# Antibody mutations against a RadC-like JAB domain protein

The target is a RadC-like JAB domain-containing protein from Sphingobium.

Target sequence: MEDIEIEIVILDEHWRSLHRLRPAEDWRATVRQLLQFKSRWLALHQRRRKDRMATPRPSDIALTRSLYRHLRPLDIILADHVIDARNDRFSFRAAGLL

Starting antibody Fv, numbered sequentially along each chain: VH: EVQLVQSGAEVKKPGSSVKVSCKASGGTFSKSVISWVRQAPGQGLEWMGGIIIFADYTNYAQKFQGRVTITADESTSTAYMELSSLRSEDTAVYYCARSLGLLNYYLKSWGQGTLVTVSS VL: NFMLTQPHSVSESPGKTVTISCTRSSGDIRSHPVYWYQQRPGSAPTTVIYRYNKRPSGVPDRFSGSIDSSSNSASLTISGLKTEDEADYYCQSKDVVLRIVVFGGGTKLTVL

Backbone model:
Amino acid sequence: MEDIEIEIVILDEHWRSLHRLRPAEDWRATVRQLLQFKSRWLALHQRRRKDRMATPRPSDIALTRSLYRHLRPLDIILADHVIDARNDRFSFRAAGLL
Amino acid sequence: EVQLVQSGAEVKKPGSSVKVSCKASGGTFSKSVISWVRQAPGQGLEWMGGIIIFADYTNYAQKFQGRVTITADESTSTAYMELSSLRSEDTAVYYCARSLGLLNYYLKSWGQGTLVTVSS
Amino acid sequence: NFMLTQPHSVSESPGKTVTISCTRSSGDIRSHPVYWYQQRPGSAPTTVIYRYNKRPSGVPDRFSGSIDSSSNSASLTISGLKTEDEADYYCQSKDVVLRIVVFGGGTKLTVL
């Protein structure tokens, strides 16, 4: 079992969940999945199974920024990156990091 | 600087197909979006469709859905537009235009145009 | 889909100022960037304004762009008109959800 699970949540124009999917192995395949939906919004949902706190690590911040840059040419908005841990939840959007 | 060089003018009969090429130089082809835009004599610009090269993802204007096929060959940095079941109304200059990856909507570079004449 | 409506033609004297409008039929113009292209007879279009109001390198500062959210329109303004500005001008925008591109009908600018 992996300690961290990652999902992409496809959102409507009101940021309500439409679909959830796991990223493919590589970015090209993941982009093809994303382009099948008539939506320009998504969120990244990360679950930490063993961690008590959801405080973002430098690697999580780098992931968010990298994803943001890759999505812009596709006209897809990263609405949020949410990290869930056993005792905690962190939203990049609510923290002003998006 | 990105340059786009298109194939030469063509004369076609109704019912046939045409395939126009667009060779890119400069920049990174895989990060490009290539659009195809046509202009009938005395008329305005009409978007036909485009391809997001990195993702091999195409989208077409509804008017051309089913008749147009846009492809790309990354090894030769060349995009193609094929229009089938040609009619006299398809007589036009066909342009390719390139957006940079960060400016997906901005048709920054244009090819020189390819005149396709459809006559019976 | 949406439409972009431009006047068919405009004319003005050298040295004067002209404004060409581009009205979006649906969707907020503030959410969908507008681009302006110049096309001289026999030539491919070239960009004069991108993302509402920005000029590419080499485009004179007498070309400017603006928007008016109350009328859901964009405008291209050319001041200090020169005879070389005589051309067709097209606005363009994209539907970012459907990933389609739409051009306005074009405006013929005559410089008398």

All structures and binding outcomes here are computer predictions, not measurements.

## Heavy-chain S30I/L103K

Consider heavy-chain S30I/L103K. Does it raise, lower, or preserve predicted binding?

Prediction: It raises it greatly.

Neither original residue has a steady target contact. Now heavy-chain Ile30 rests against target Arg28, while heavy-chain Lys103 lies along target Arg72 and Pro73 and forms a backbone hydrogen bond with the proline. These gains seem to outweigh placing lysine near a positive arginine, though neither mutation can take sole credit. Both are carried forward.

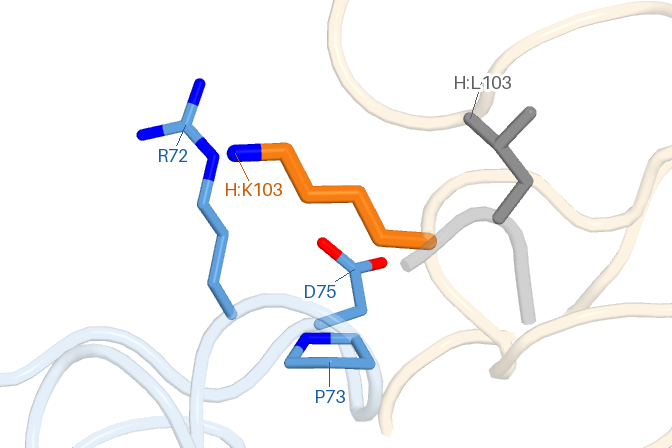
Heavy-chain L103K near target Arg72, Pro73 and Asp75, with the old binder overlaid on the new pose, the old side chain gray, the new orange and target residues blue. Here and below, any dashes link polar atoms that lie close in one sampled model; the text counts only contacts that most of the models share.

## Heavy-chain L102F / light-chain V97S

Which direction does modelled binding move with this pair?

Prediction: Downward.

Heavy-chain Phe102 keeps the backbone hydrogen bond to target Pro73 but loses leucine's contact with target Leu74. Light-chain Ser97 only grazes target Lys38, where valine fits closely. Either loss of nonpolar packing could be responsible.

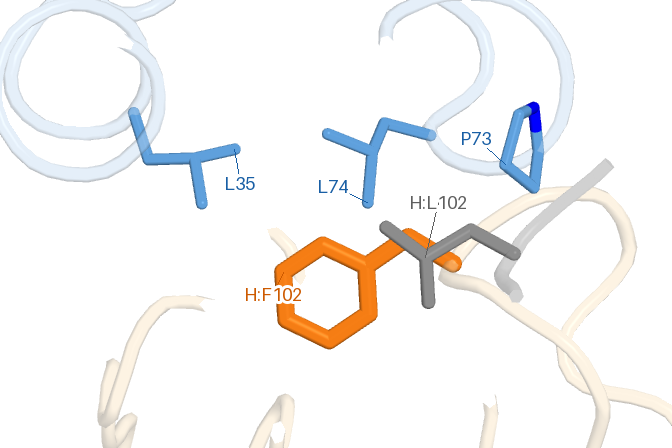
Heavy-chain L102F beside target Leu35, Pro73 and Leu74.

## Heavy-chain A55W/D56E

Does predicted binding get worse or better with heavy-chain A55W/D56E?

Prediction: Much worse, most likely.

Heavy-chain Ala55 sits against target Val31 and Arg32, and heavy-chain Asp56 brushes that arginine. The mutant cannot be placed reliably, so its contacts are unknown. Tryptophan may be too bulky this close to the target helix.

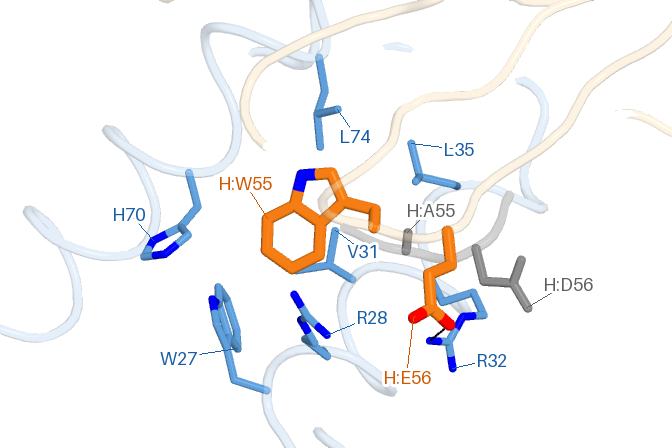
Heavy-chain A55W/D56E with target residues including Val31, Arg32 and Leu35.

## Heavy-chain Y57L / light-chain S31G

After these mutations, is the antibody expected to attach better than before?

Prediction: No, it attaches less well.

Heavy-chain Leu57 still meets target Leu35, as tyrosine does, while light-chain Gly31 gives up a faint contact with target Arg40. Other residues in the CDR-H2 loop lose their packing against target Val31, His70 and Leu74, suggesting that tyrosine helps seat the loop.

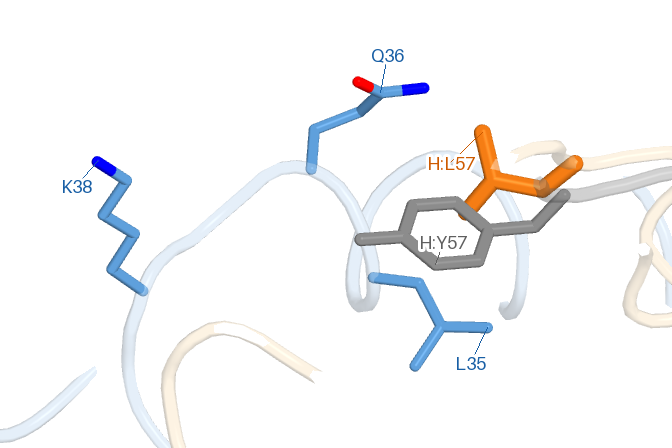
Heavy-chain Y57L near target Leu35, Gln36 and Lys38.

## Heavy-chain I53D / light-chain K94Y

Is computed binding impaired by this pair?

Prediction: Yes, severely.

In the best design so far, the backbone of heavy-chain Ile53 hydrogen-bonds to target Arg28, and light-chain Lys94 forms a salt bridge with target Asp75. The mutant has no dependable pose. Tyrosine cannot keep that bridge, and aspartate may unsettle CDR-H2, but their effects cannot be separated.

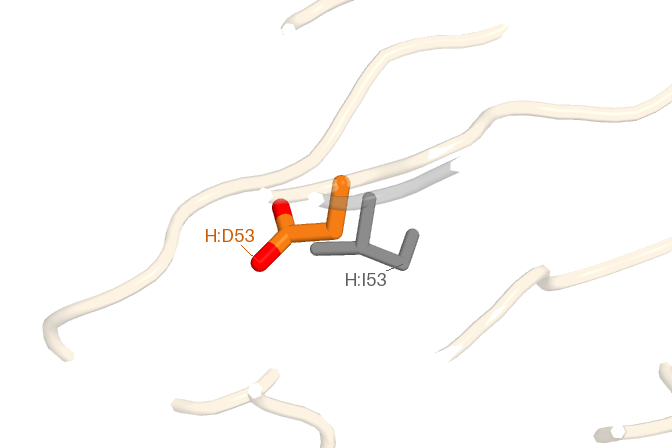
Heavy-chain I53D, with no target residue near enough to draw.

## Heavy-chain Y57F/K103L

Consider heavy-chain Y57F/K103L. Does it raise, lower, or preserve modelled binding?

Prediction: It lowers it.

Heavy-chain Phe57 keeps target Leu35 and adds Gln36. Heavy-chain Leu103 retains lysine's contacts with target Arg72 and Pro73 without the charge conflict. These local changes do not explain the decline, although elsewhere CDR-H2 loses contacts with target Arg28, His70 and Leu74.

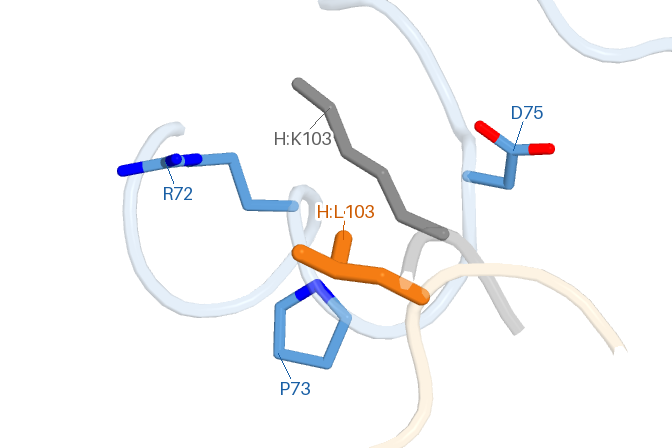
Heavy-chain K103L beside target Arg72, Pro73 and Asp75.

## Heavy-chain F54L / light-chain L98K

Which way does predicted binding move in this mutant?

Prediction: Sharply downward.

Heavy-chain Phe54 nestles among target Trp27, Arg28, Val31 and His70, whereas leucine reaches only Arg28. Light-chain residue 98 skims target Lys38 both before and after, so the missing aromatic ring is the likelier cause.

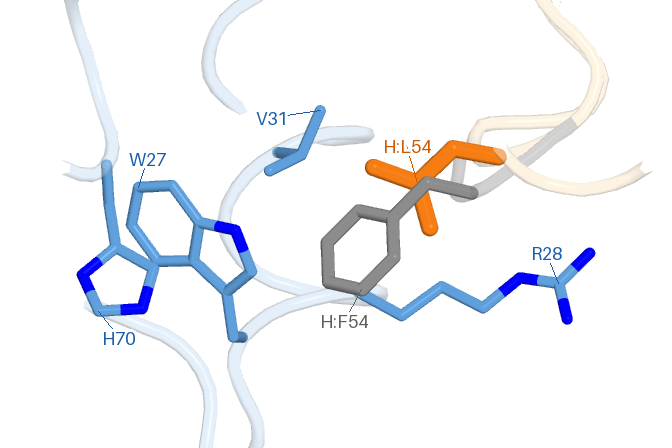
Heavy-chain F54L among target Trp27, Arg28, Val31 and His70.

## Heavy-chain F54T/K103S

Is binding expected to get worse or better with heavy-chain F54T/K103S?

Prediction: Far worse, most likely.

Small polar side chains replace both the ring of heavy-chain Phe54 and the long heavy-chain Lys103, which lies against target Arg72 and Pro73. No trustworthy pose emerges. Threonine is probably too small to fill the ring's site, and serine may add to the loss.

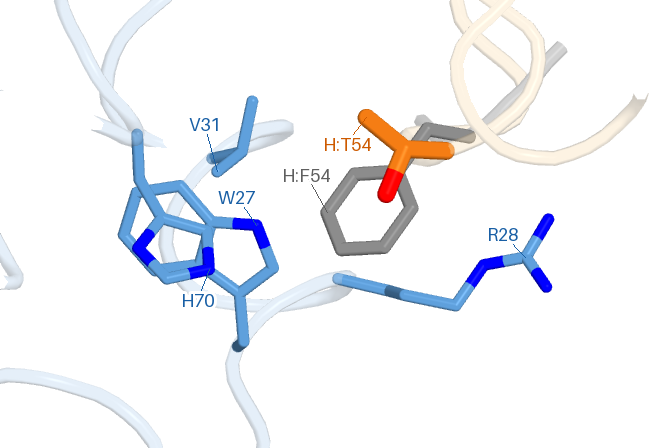
Heavy-chain F54T with target Trp27, Arg28, Val31 and His70.

## Heavy-chain D56W/Y57T

After heavy-chain D56W/Y57T, does the modelled antibody attach better?

Prediction: No, it attaches far less well.

Beforehand, heavy-chain Asp56 lightly touches target Arg32 and heavy-chain Tyr57 covers target Leu35. The mutant's placement is uncertain. Trading a negative charge for bulk beside arginine could hurt, as could shrinking the cover over leucine.

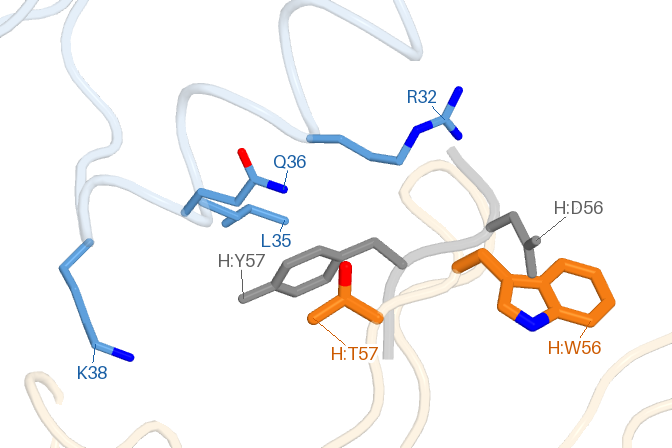
Heavy-chain D56W/Y57T near target Arg32, Leu35, Gln36 and Lys38.

## Heavy-chain V33I / light-chain V96S

Is predicted binding impaired by these mutations?

Prediction: Not at all; it is enhanced.

Light-chain Ser96 keeps valine's contacts with target Arg40 and Asp75 and adds a hydrogen bond to the aspartate. A hydroxyl plausibly suits this charged patch better than a hydrocarbon. Heavy-chain Ile33 just reaches target Pro73, where valine has no steady contact, while heavy-chain Lys103 lets go of that proline. Both mutations join the best design so far.

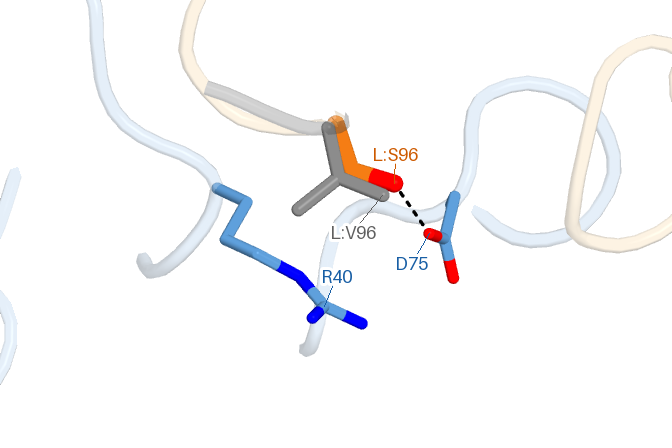
Light-chain V96S beside target Arg40 and Asp75.

## Heavy-chain F54I / light-chain S96A

Consider this pair. Does it raise, lower, or preserve computed binding?

Prediction: It lowers it greatly.

Heavy-chain Ile54 holds target Arg28 but loses Trp27, Val31 and His70, just as leucine does. Light-chain Ala96 cannot hydrogen-bond to target Asp75. Both losses may matter, and hydrophobicity alone again seems insufficient at heavy-chain position 54.

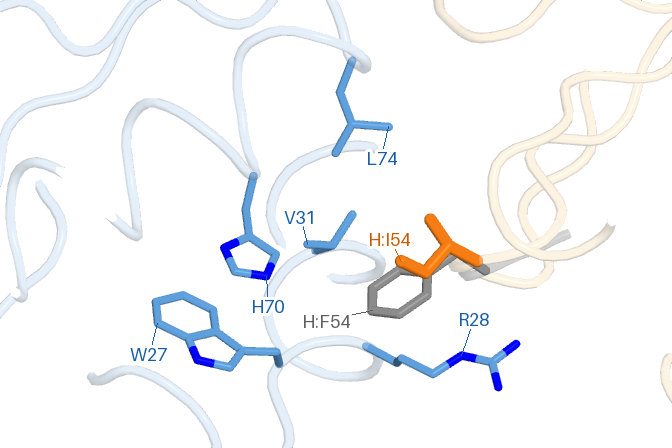
Heavy-chain F54I among target Trp27, Arg28, Val31, His70 and Leu74.

## Heavy-chain Y57F / light-chain S96V

In which direction do these mutations move modelled binding?

Prediction: Downward.

Heavy-chain Phe57 still covers target Leu35. Light-chain Val96 stays against target Arg40 and Asp75 but lacks serine's hydrogen bond. A salt bridge that heavy-chain Asp56 makes with target Arg32 in the best design so far also disappears. Weaker polar pairing is a plausible cause.

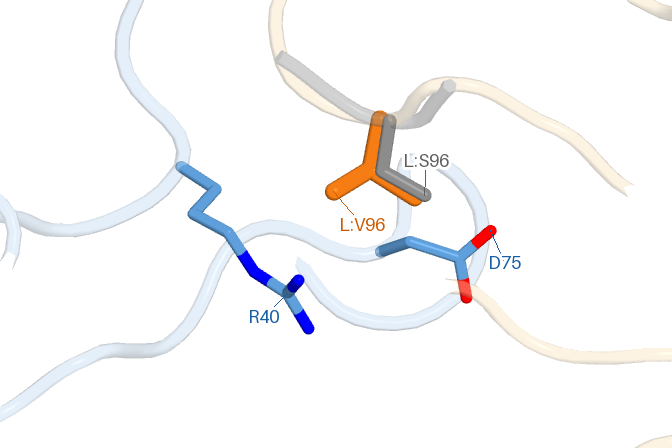
Light-chain S96V beside target Arg40 and Asp75.

## Heavy-chain I30R / light-chain S96V

Does predicted binding get worse or better in this mutant?

Prediction: Much worse, most likely.

Heavy-chain Arg30 replaces isoleucine's packing against target Arg28 with a nearby like charge, and heavy-chain Ala55 loses its packing against target Val31 and Arg32. Light-chain Val96 again forfeits the hydrogen bond to target Asp75. Since the previous mutant shares S96V and suffers less, repulsion between the arginines probably contributes.

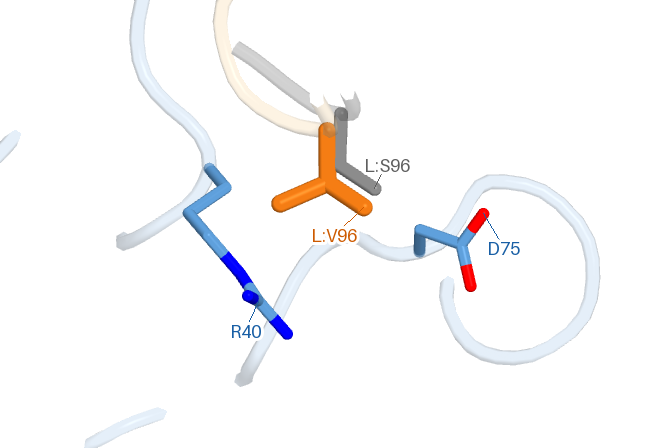
Light-chain S96V in this mutant, with target Arg40 and Asp75.

## Heavy-chain F54H/L102V

With heavy-chain F54H/L102V, is the antibody expected to attach better than before?

Prediction: No, it attaches far less well.

The mutant yields no reliable pose. Heavy-chain Leu102 only grazes target Pro73 in the best design so far, so suspicion falls mainly on replacing the well-packed heavy-chain Phe54. Histidine is aromatic, but perhaps too small and polar to sit against target Trp27 and Val31.

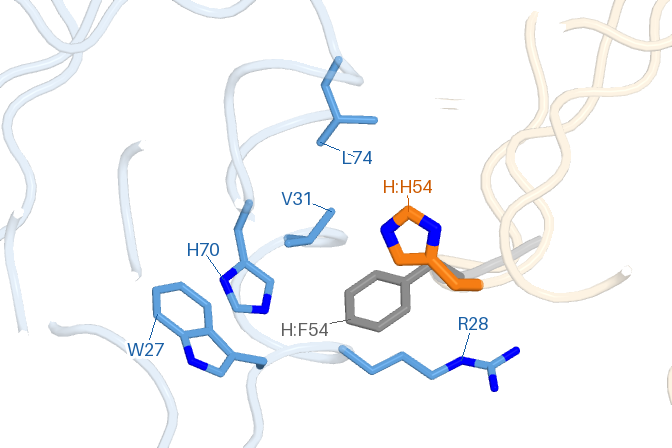
Heavy-chain F54H among target Trp27, Arg28, Val31, His70 and Leu74.

## Heavy-chain I52H/Y57F

Is modelled binding impaired by heavy-chain I52H/Y57F?

Prediction: Yes, it is impaired.

Heavy-chain His52 keeps isoleucine's contacts with target Leu35 and Leu74, and heavy-chain Phe57 touches target Gln36 as well as Leu35. Elsewhere, packing against target Arg28 and His70 is reduced, and the salt bridge to target Arg32 breaks. A polar ring may fit poorly between two leucines, though Y57F could also contribute.

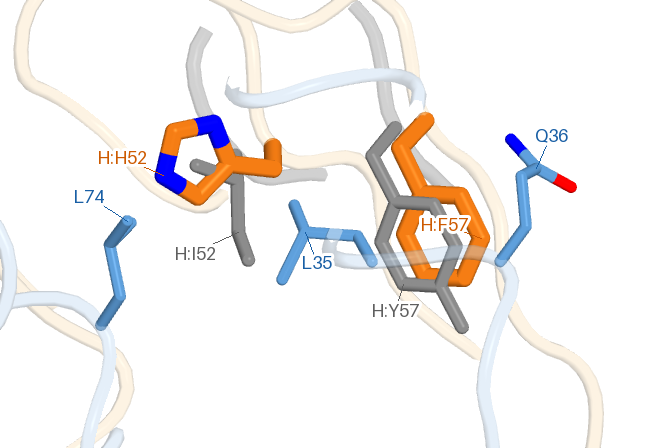
Heavy-chain I52H/Y57F near target Leu35, Gln36 and Leu74.

## Heavy-chain G101T / light-chain K94S

Consider these mutations. Do they raise, lower, or preserve predicted binding?

Prediction: They raise it.

Where glycine hardly reaches target Pro73, heavy-chain Thr101 presses against it and hydrogen-bonds to its backbone. Threonine offers both a methyl group and a hydroxyl, which may explain the gain. Light-chain Ser94 makes no steady contact, but the lysine it replaces by now only brushes target Asp75, so little seems lost. Heavy-chain Lys103 also settles against that aspartate. Both mutations are carried forward.

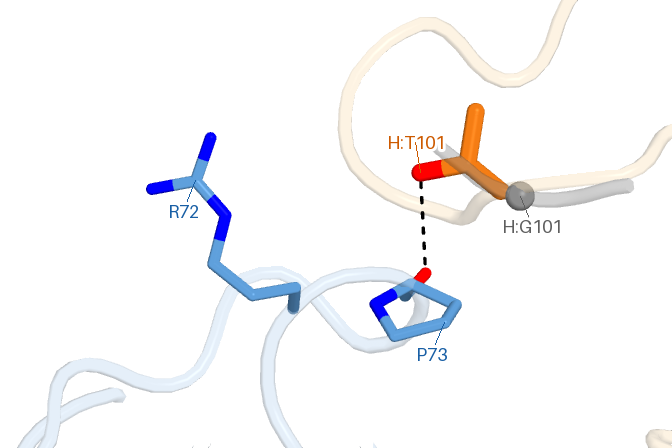
Heavy-chain G101T beside target Arg72 and Pro73.

## Heavy-chain D56Q/K103F

Which direction does computed binding move with heavy-chain D56Q/K103F?

Prediction: Steeply downward.

Heavy-chain Gln56 keeps the backbone hydrogen bond to target Arg32 but loses the salt bridge. Heavy-chain Phe103 reaches target Leu35, Arg40 and Ile76 in addition to lysine's partner, Asp75. The pose shifts, however, and CDR-H2 loses several established contacts, including those with target Val31 and His70. The new packing apparently cannot compensate.

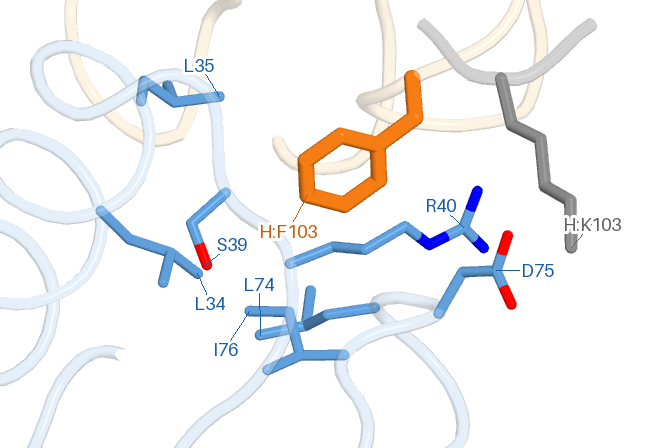
Heavy-chain K103F near target Leu35, Arg40, Asp75 and Ile76, with the old binder overlaid on the new pose.

## Heavy-chain S30I/V33I/G101T/L103K with light-chain K94S/V96S

This combination is the best design overall. It is predicted to bind far better than the starting antibody, and its interface is modelled with confidence.

Final sequence: VH: EVQLVQSGAEVKKPGSSVKVSCKASGGTFIKSIISWVRQAPGQGLEWMGGIIIFADYTNYAQKFQGRVTITADESTSTAYMELSSLRSEDTAVYYCARSLTLKNYYLKSWGQGTLVTVSS VL: NFMLTQPHSVSESPGKTVTISCTRSSGDIRSHPVYWYQQRPGSAPTTVIYRYNKRPSGVPDRFSGSIDSSSNSASLTISGLKTEDEADYYCQSSDSVLRIVVFGGGTKLTVL

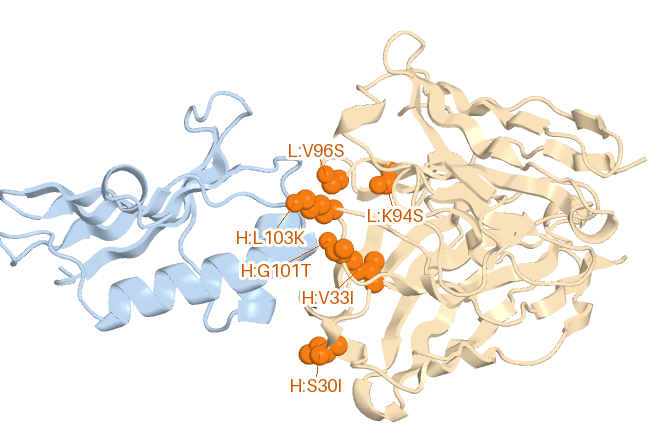
The final complex, with the target pale blue, the antibody pale orange and side chains that differ from the start as orange spheres.

## What this target wants from a binder

The predictions favor a CDR-H2 loop fitted closely to the target helix spanning Trp27 to Leu35. The clearest preference is for heavy-chain Phe54, against target Trp27, Arg28, Val31 and His70. Around it, the favored heavy-chain residues are nonpolar Ile52 between target Leu35 and Leu74, small Ala55, acidic Asp56 opposite target Arg32, and Tyr57, which covers target Leu35 and hydrogen-bonds to its backbone. Target Arg28 takes packing from heavy-chain Ile30 and a salt bridge from heavy-chain Glu74.

Along target Pro73 to Asp75, the predictions favor small hydrogen-bond donors: heavy-chain Thr101 for the proline's backbone and light-chain Ser96 for the aspartate. Heavy-chain Leu102 and Lys103 supply packing there, while light-chain Val97 rests against target Lys38 and Arg40.

The predictions disfavor aliphatic or polar replacements for heavy-chain Phe54, bulk at heavy-chain position 55, a positive charge facing target Arg28, and the loss of heavy-chain Asp56 or Tyr57. Because every mutant changes two residues, these preferences for single positions remain inferences.